The target is a putative pre-16S rRNA nuclease from the Parcubacteria group of bacteria, and the binder is a nanobody. The site poses a mixed chemical problem. A strand offers Thr25, Tyr26, Arg27 and Phe28, and with neighbouring Phe24 it forms a largely aromatic face. Around that face the surface is heavily charged: Asp19, Asp21 and Glu23 lie in loops, and Glu48, Glu49, Glu109, Glu115 and Glu126 lie in helices, with Arg112 and Arg122 nearby. A binder must cover the aromatic rings while finding acceptable partners for the charges.

Target sequence: MVILGLDYGDRYVGVALTDPDGEFTYRFGTIDQKRDDVLEEVQILIEEESVKKIVVGMPQGLRANETEQTQKTRAFVERLREEFGDTIELAEQTEIFSSAEARRIIEEEGGRKEEEHAEAARLVLESYIKKEIIKK

Starting nanobody sequence: QVQLVESGGGLVQAGGSLRLSCAASGSIGRIYFMGWYRQAPGKQRELVAAIERSGRAYYADSVKGRFTLSRDNAKNTVYLQMNSLKPEDTAVYYCNVRAPGSYWGQGTQVTVSS

Folding the sequences together gives this model.
């Protein structure tokens, strides 16, 4: 199955996908919420990519800003559930250092800052898949 | 609408080589993923090799060191160079391309005789 990974932020939402068998993760892109509606863009992805599950990165709540971001991210997850919850499985994956790791990867590749959000989403999705394999 | 043209399959002796190609055409947006899958009789389909937009590649353990995936972005084509072929590599090979949407080739038979 195709799994969609999201890294939610105030302006940018990072997007990653799996291959059809859910084994390989890749960057898809970034949604700029100043230009586009995130729920409309996710709907398009669900239809075009045959998505069956969405994994949202959940920030670790170690600081005041992380607590605020956690609340924003949970509100986003509830919006996804209201819109897609009848047909799409939703999961949360705790982020530990995924944004910092994404920045390092993009810098080493010589990539642009915008790609950091998509790479963070890929790392979230990769962590989720690895955790699910261990549970089996 | 995207169309895929697969080629390069056939019959080969063990130890031989084949090069598969998958060319995408039509209303292609940005290609995010190109991969080769295979399905042998009585087996589930498996991902053999894939490459994503940034050039990061994947190989199944059973083919590492023998298969090499390459991509010509100007032609929207992915290649699978298959060397040191074994009878266990006998399968129908399928190309999958995401650009946006998911597109599958018709499959090409690879048969490796001992």

Residues are numbered sequentially along each chain. The structures and the binding effects reported here are a model's computed estimates, not laboratory measurements.

In the starting design, the first incumbent, Tyr32 and Phe33 in CDR1 and Glu52, Arg56 and Tyr58 in CDR2 cover the aromatic strand and Phe24. Framework residues Tyr37, Arg45 and Trp104 hold the Asp19–Asp21 loop, and CDR3 reaches Pro20 and Glu49. Each mutant is compared with the incumbent of its moment.

### Trial 1: Arg56→Gln

The change is in CDR2. In the incumbent, Arg56 lies against the target's Phe24 and Arg122, and its side chain hydrogen-bonds to the backbone of Thr25, despite the like charge of Arg122 nearby. The mutant is predicted to destabilize the complex strongly, so the incumbent stays. The model cannot place Gln56 with any certainty. Gln is polar but shorter and uncharged, which probably makes it a poor stand-in for Arg here.

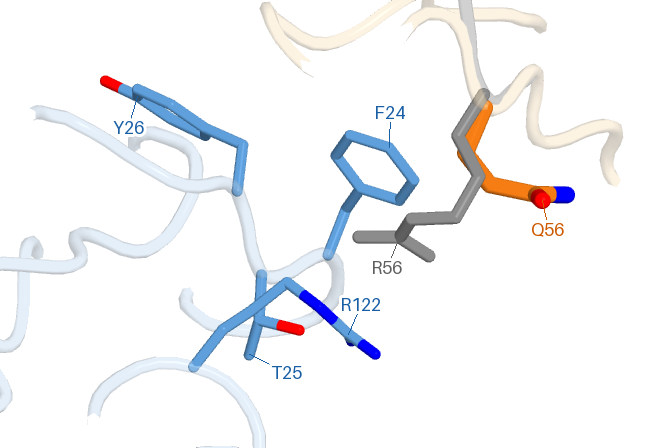
Arg56→Gln laid onto the earlier design's pose, with the old side chain in gray, the new one in orange and target residues Phe24, Thr25, Tyr26 and Arg122 in blue. Here and below, any dashes link polar atoms that lie close in one sampled model; the text counts only contacts that most of the models share.

### Trial 2: Arg56→Leu

The same CDR2 position now receives a greasy side chain, in place of the Arg that contacts Phe24, Arg122 and the backbone of Thr25. Again a strong destabilization of the complex is predicted, and the incumbent is kept. No reliable placement emerges for Leu56. Leu could still offer a nonpolar surface to Phe24, but it can neither hydrogen-bond nor carry charge, and that loss is the likely reason.

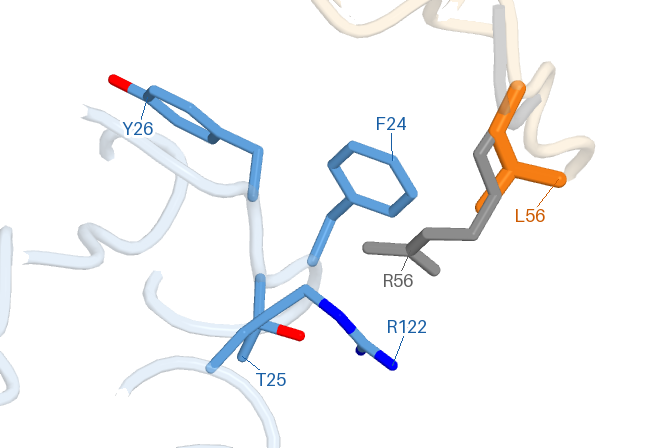
Arg56→Leu laid onto the earlier design's pose, near target residues Phe24, Thr25, Tyr26 and Arg122.

### Trial 3: Ser54→Asn

Ser54, also in CDR2, makes a hydrogen bond to the target's Arg27. The change to Asn keeps a polar side chain but enlarges it. The mutant is predicted to destabilize the complex by a wide margin and is not carried forward. The position of Asn54 against the target is left unresolved. Since Asn can also hydrogen-bond, its extra size is the more plausible problem.

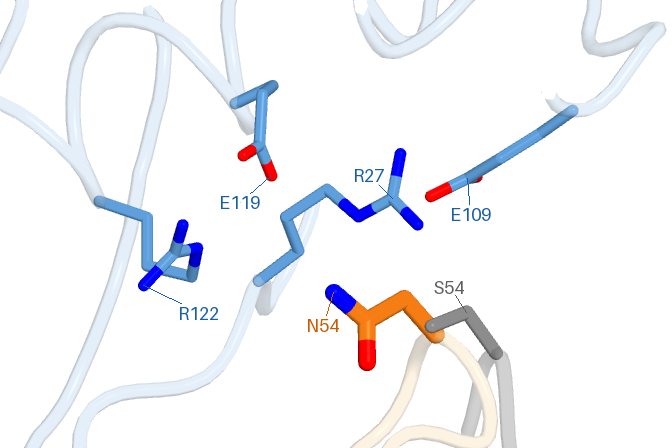
Ser54→Asn laid onto the earlier design's pose, with target residues Arg27, Glu109, Glu119 and Arg122.

### Trial 4: Arg98→Glu

Arg98 sits in CDR3, where it rests on the target's Pro20 and Tyr26, forms a salt bridge with Glu49 and hydrogen-bonds to that residue's backbone. The change reverses its charge. The complex is predicted to be strongly destabilized, and the incumbent remains. The model gives no trustworthy pose for Glu98. Repulsion between two acids, Glu98 and the target's Glu49, is a likely cause.

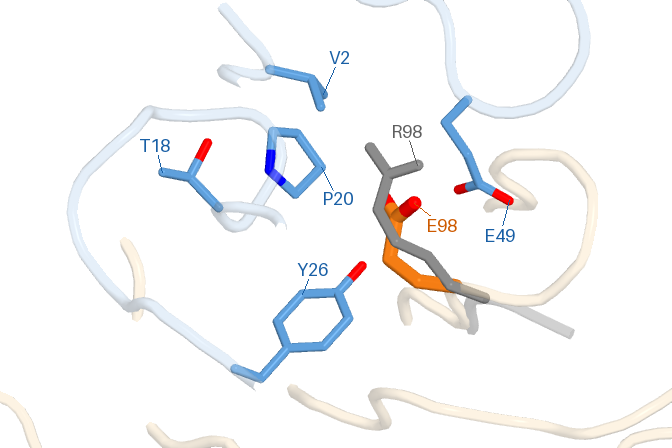
Arg98→Glu laid onto the earlier design's pose, near target residues Val2, Thr18, Pro20, Tyr26 and Glu49.

### Trial 5: Arg53→Leu

Arg53 in CDR2 has only a marginal contact with the target's Phe28. The change removes its charge and shortens it. The mutant is predicted neither to stabilize nor to destabilize the complex appreciably, and the incumbent is retained. Leu53 makes no lasting contact with the target. A residue that contributes so little contact probably has little to lose.

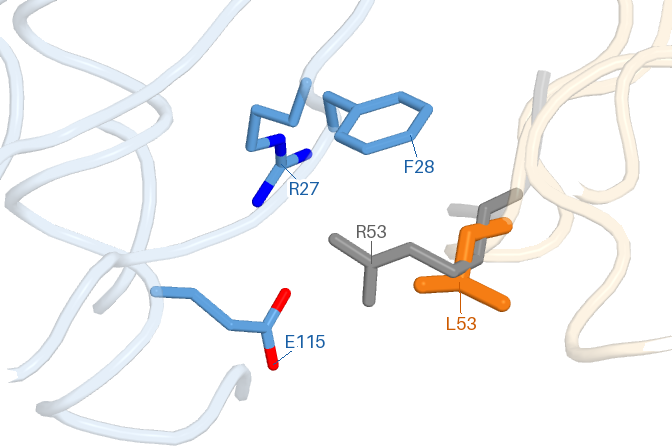
Arg53→Leu, with target residues Arg27, Phe28 and Glu115.

### Trial 6: Ala57→Ile

Ala57, in CDR2 between Arg56 and Tyr58, only grazes the target's Phe24. The change adds a bulky, branched nonpolar side chain. The mutant is predicted to destabilize the complex, and the incumbent stands. Ile57 gains no dependable contact with the target. Its added bulk may disturb the neighbouring residues that do make contact, though the contacts do not show this directly.

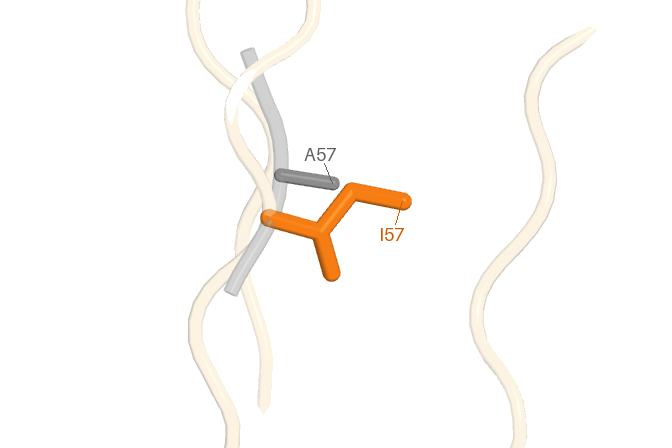
Ala57→Ile, with no target residue close enough to be drawn.

### Trial 7: Glu52→Met

Glu52 in CDR2 lies against the target's Phe24 and Tyr26. The change to Met keeps a side chain of similar length but removes the negative charge. A strong destabilization is predicted, so the mutant is set aside. How Met52 would sit is uncertain in the model. A nonpolar residue might seem suited to two aromatic rings, so the result suggests that the acid itself matters here.

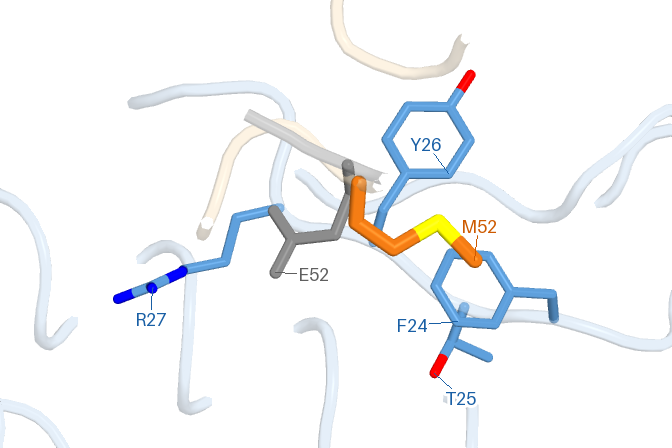
Glu52→Met laid onto the earlier design's pose, near target residues Phe24, Thr25, Tyr26 and Arg27.

### Trial 8: Phe33→Val

Phe33 in CDR1 packs against the target's Asp19, Phe24 and Tyr26. The change replaces its ring with a small branched side chain. The mutant is predicted to destabilize the complex, and the incumbent is unchanged. Val33 has no well-defined placement. It stays nonpolar but offers much less surface than Phe, which likely leaves the target's rings poorly covered.

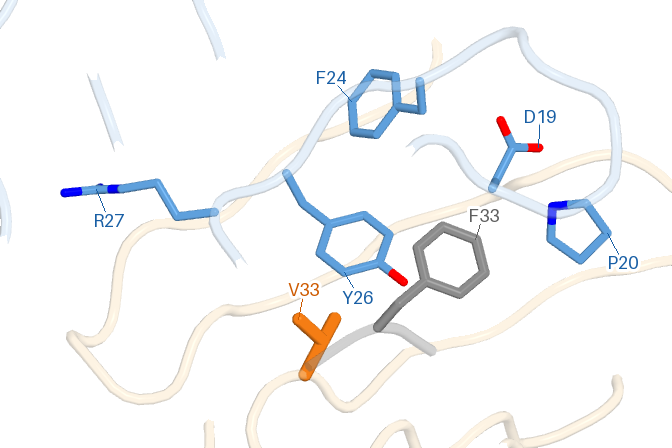
Phe33→Val, with target residues Asp19, Pro20, Phe24, Tyr26 and Arg27.

### Trial 9: Tyr58→Leu

Tyr58, at the end of CDR2, stacks its bulk against the target's Phe24. The change keeps a nonpolar side chain but removes the aromatic ring and its hydroxyl. The complex is predicted to be destabilized strongly, and the incumbent holds. The modelled position of Leu58 is not dependable. Loss of the broad aromatic surface facing Phe24 is the probable reason.

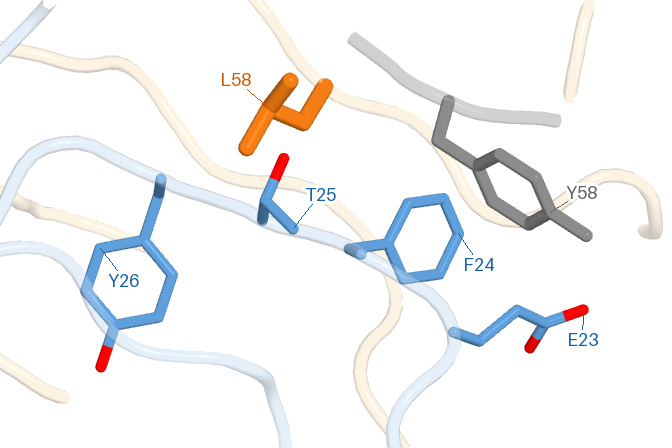
Tyr58→Leu, with target residues Glu23, Phe24, Thr25 and Tyr26.

### Trial 10: Ser102→Arg

Ser102 in CDR3 has a slight contact with the target's Glu48. The change introduces a long, positively charged side chain beside an acidic stretch. The mutant is predicted to destabilize the complex strongly and is not adopted. No convincing pose places Arg102 against the acids. Opposite charge alone evidently does not secure a predicted gain, and the much larger side chain may simply not fit.

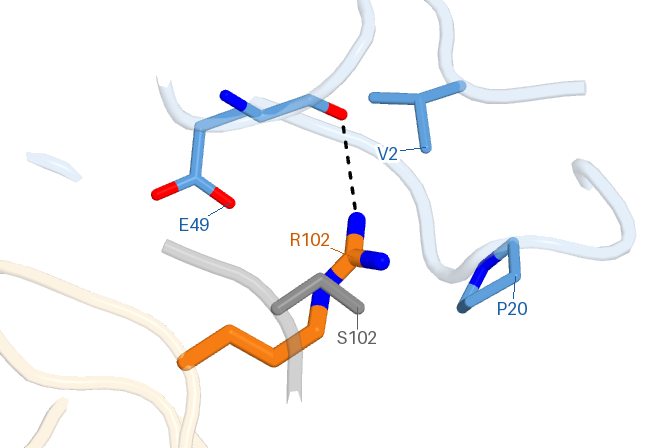
Ser102→Arg, near target residues Val2, Pro20 and Glu49.

### Trial 11: Phe33→Leu

This change returns to CDR1 and the Phe33 that covers the target's Asp19, Phe24 and Tyr26. Leu is larger than the Val tried earlier but still lacks a ring. The mutant is predicted to destabilize the complex, and the incumbent continues. Leu33 cannot be positioned confidently. With both aliphatic replacements disfavoured, an aromatic side chain appears to be what suits this spot.

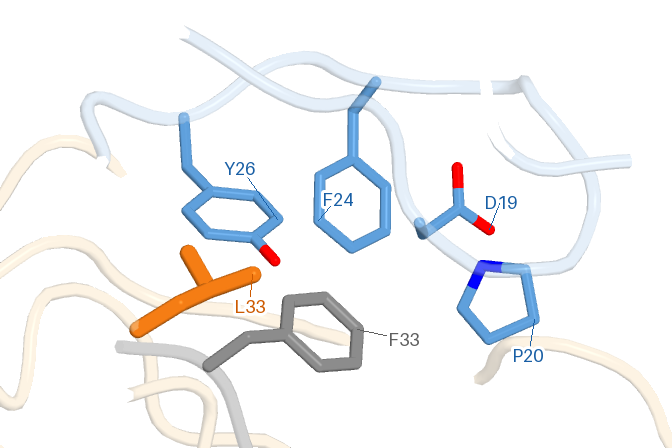
Phe33→Leu, with target residues Asp19, Pro20, Phe24 and Tyr26.

### Trial 12: Arg98→Ser

Arg98 in CDR3 touches the target's Pro20 and Tyr26 and pairs with Glu49 through a salt bridge and a hydrogen bond to its backbone. The change substitutes a small, neutral, polar side chain. The mutant is predicted to stabilize the complex strongly, and it becomes the incumbent. Ser98 hydrogen-bonds to Glu49, while Ala50 in CDR2 now packs on Phe24. A compact polar residue may satisfy Glu49 while taking up less room, although the contacts alone do not account for so large an effect.

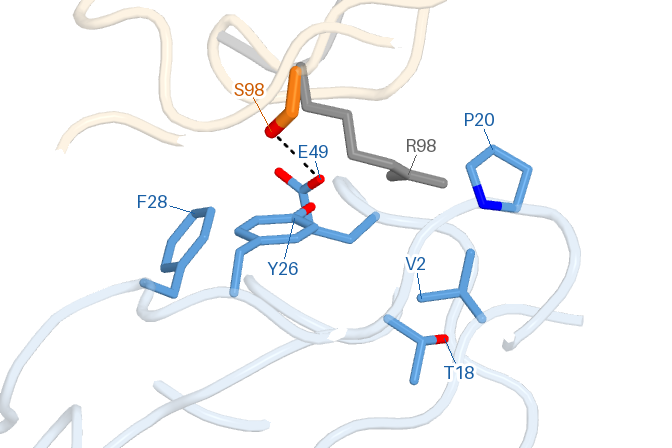
Arg98→Ser, with target residues Val2, Thr18, Pro20, Tyr26, Phe28 and Glu49.

### Trial 13: Asn96→Asp

Asn96 in CDR3 packs on the target's Pro20. In the incumbent with Ser98, the change swaps its neutral amide for an acid of nearly the same size. The mutant is predicted to destabilize the complex strongly, and the incumbent is kept. Asp96 finds no settled position. Because size barely changes, the new negative charge is the likely fault, with Asp19 and Asp21 flanking Pro20.

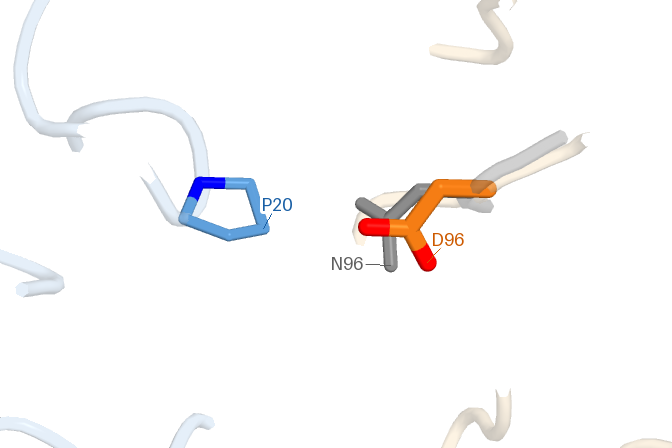
Asn96→Asp laid onto the earlier design's pose, near target residue Pro20.

### Trial 14: Glu52→Asp

In the incumbent, Glu52 lies against the target's Phe24 and Tyr26, and its side chain hydrogen-bonds to the backbone of Arg27. The change shortens the side chain but preserves its charge. The mutant is predicted to stabilize the complex, and it replaces the incumbent. Asp52 still packs on Phe24 and Tyr26, but the hydrogen bond to Arg27 is gone, so the contacts do not explain the improvement. Together with the Met52 result, it suggests that a negative charge suits this position.

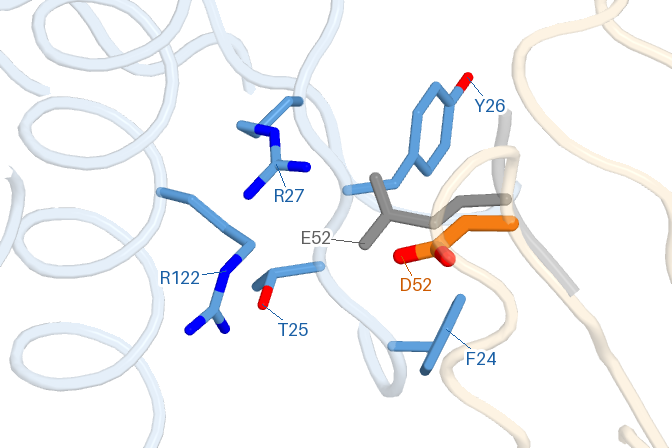
Glu52→Asp, with target residues Phe24, Thr25, Tyr26, Arg27 and Arg122.

### Trial 15: Ala50→Met

Ala50 in CDR2 packs on the target's Phe24 in the incumbent, which now carries Ser98 and Asp52. The change puts a long, flexible nonpolar side chain there. The complex is predicted to be strongly destabilized, and the incumbent remains in place. The model offers no firm placement for Met50. The character of the residue is still nonpolar, so crowding is the likeliest explanation.

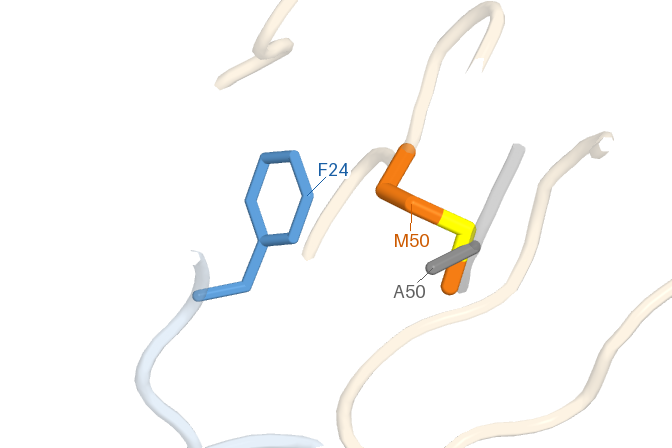
Ala50→Met, with target residue Phe24.

### Trial 16: Ala57→Thr

Ala57 again has no more than a glancing contact with the target's Phe24. Thr is smaller than the Ile tried before and adds a hydroxyl. The mutant is predicted to destabilize the complex strongly, and the incumbent persists. Thr57 obtains no clear contact. Both replacements are larger than Ala and branched, one greasy and one polar, so the position seems to favour a small side chain.

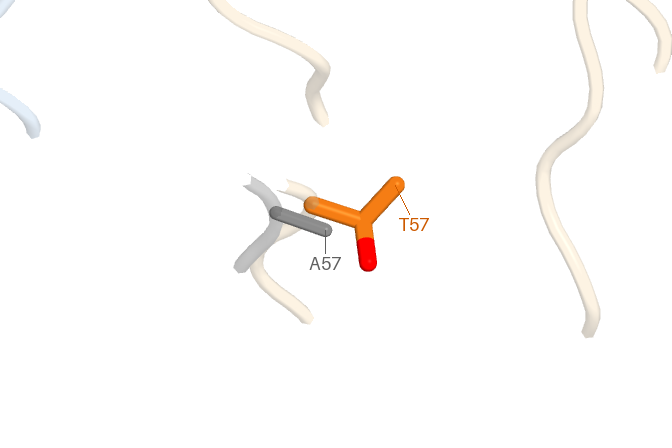
Ala57→Thr laid onto the earlier design's pose, with no target residue close enough to be drawn.

### Trial 17: Tyr32→Glu

Tyr32 in CDR1 packs on the target's Tyr26 and Phe28. The change exchanges an aromatic ring for a charged, flexible chain. The mutant is predicted to destabilize the complex by a large margin, leaving the incumbent as it is. Glu32 has no reliable pose. A negative charge is a poor replacement for a ring that covers two other rings, which probably explains the result.

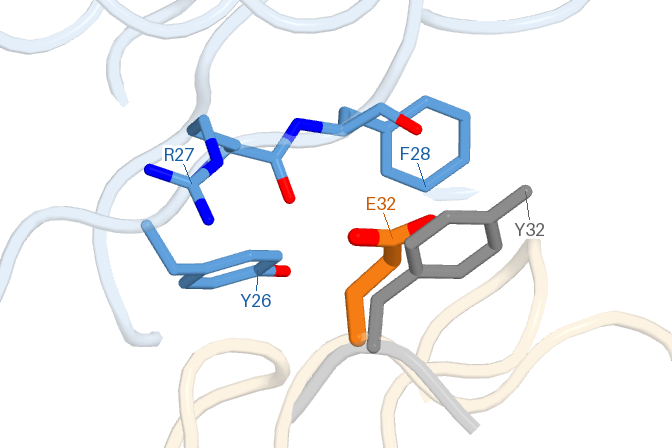
Tyr32→Glu laid onto the earlier design's pose, near target residues Tyr26, Arg27 and Phe28.

### Trial 18: Ser54→Lys

In the incumbent, Ser54 in CDR2 makes only faint contact with the target's Arg27 and Glu109. The change introduces a long, positively charged side chain. The mutant is predicted to destabilize the complex strongly, and the incumbent is retained. Lys54 is not placed with confidence, even with an acid nearby. Its size, and possibly repulsion from Arg27, may be responsible.

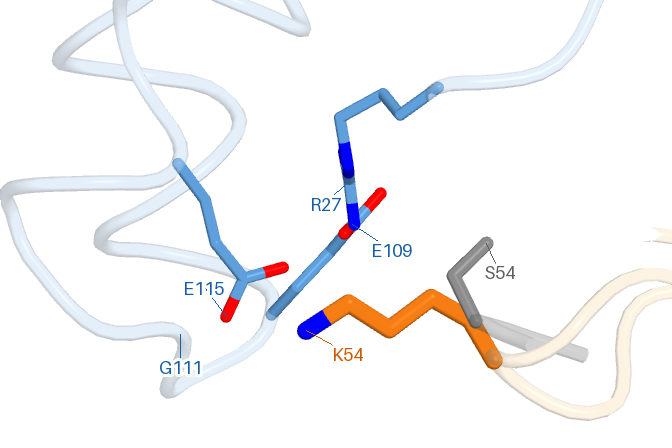
Ser54→Lys laid onto the earlier design's pose, with target residues Arg27, Glu109, Gly111 and Glu115.

### What this target wants from a binder

The best design overall is the starting nanobody with Arg98→Ser plus Glu52→Asp. It is predicted to stabilize the complex strongly relative to the start, and its modelled interface is moderately confident.

Final nanobody sequence: QVQLVESGGGLVQAGGSLRLSCAASGSIGRIYFMGWYRQAPGKQRELVAAIDRSGRAYYADSVKGRFTLSRDNAKNTVYLQMNSLKPEDTAVYYCNVSAPGSYWGQGTQVTVSS

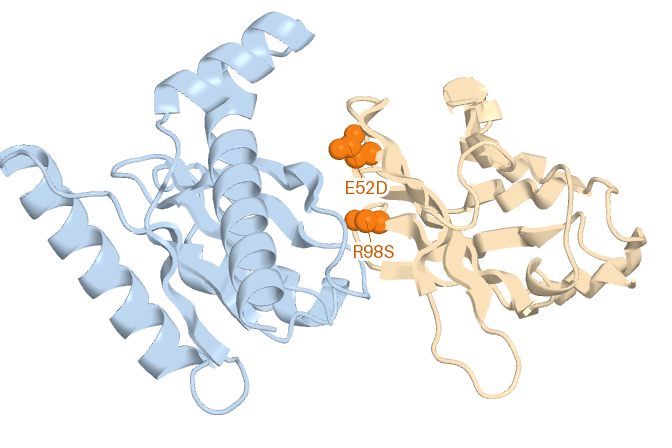
The whole final complex, with the target in pale blue, the binder in pale orange and the side chains that differ from the start as orange spheres.

The predictions favor an aromatic core on the binder. Phe33 and Tyr58 cover the target's Phe24, with Phe33 also reaching Tyr26, and neither tolerates the aliphatic replacements tried. Tyr32 covers Tyr26 and Phe28, where an acid is strongly disfavoured. Other aromatic residues remain untested at all three positions.

Around that core, charge has to be placed carefully. Position 56 favours Arg, which in the final model also forms a salt bridge with the target's Glu126. Position 52 favours an acid, with Asp predicted to be better than Glu and Met much worse. Facing the target's Glu49, position 98 favours a small polar Ser over Arg, and Glu fares badly. Asn96, against Pro20, should not become an acid.

Small residues matter too. At positions 50, 54, 57 and 102, every larger side chain tried is predicted to weaken binding, whether greasy, polar or charged. Position 53 looks permissive, at least toward Leu. The framework contacts of Tyr37, Arg45 and Trp104 with the Asp19–Asp21 loop persist in the final model but were never varied, so their importance is an inference from contacts alone.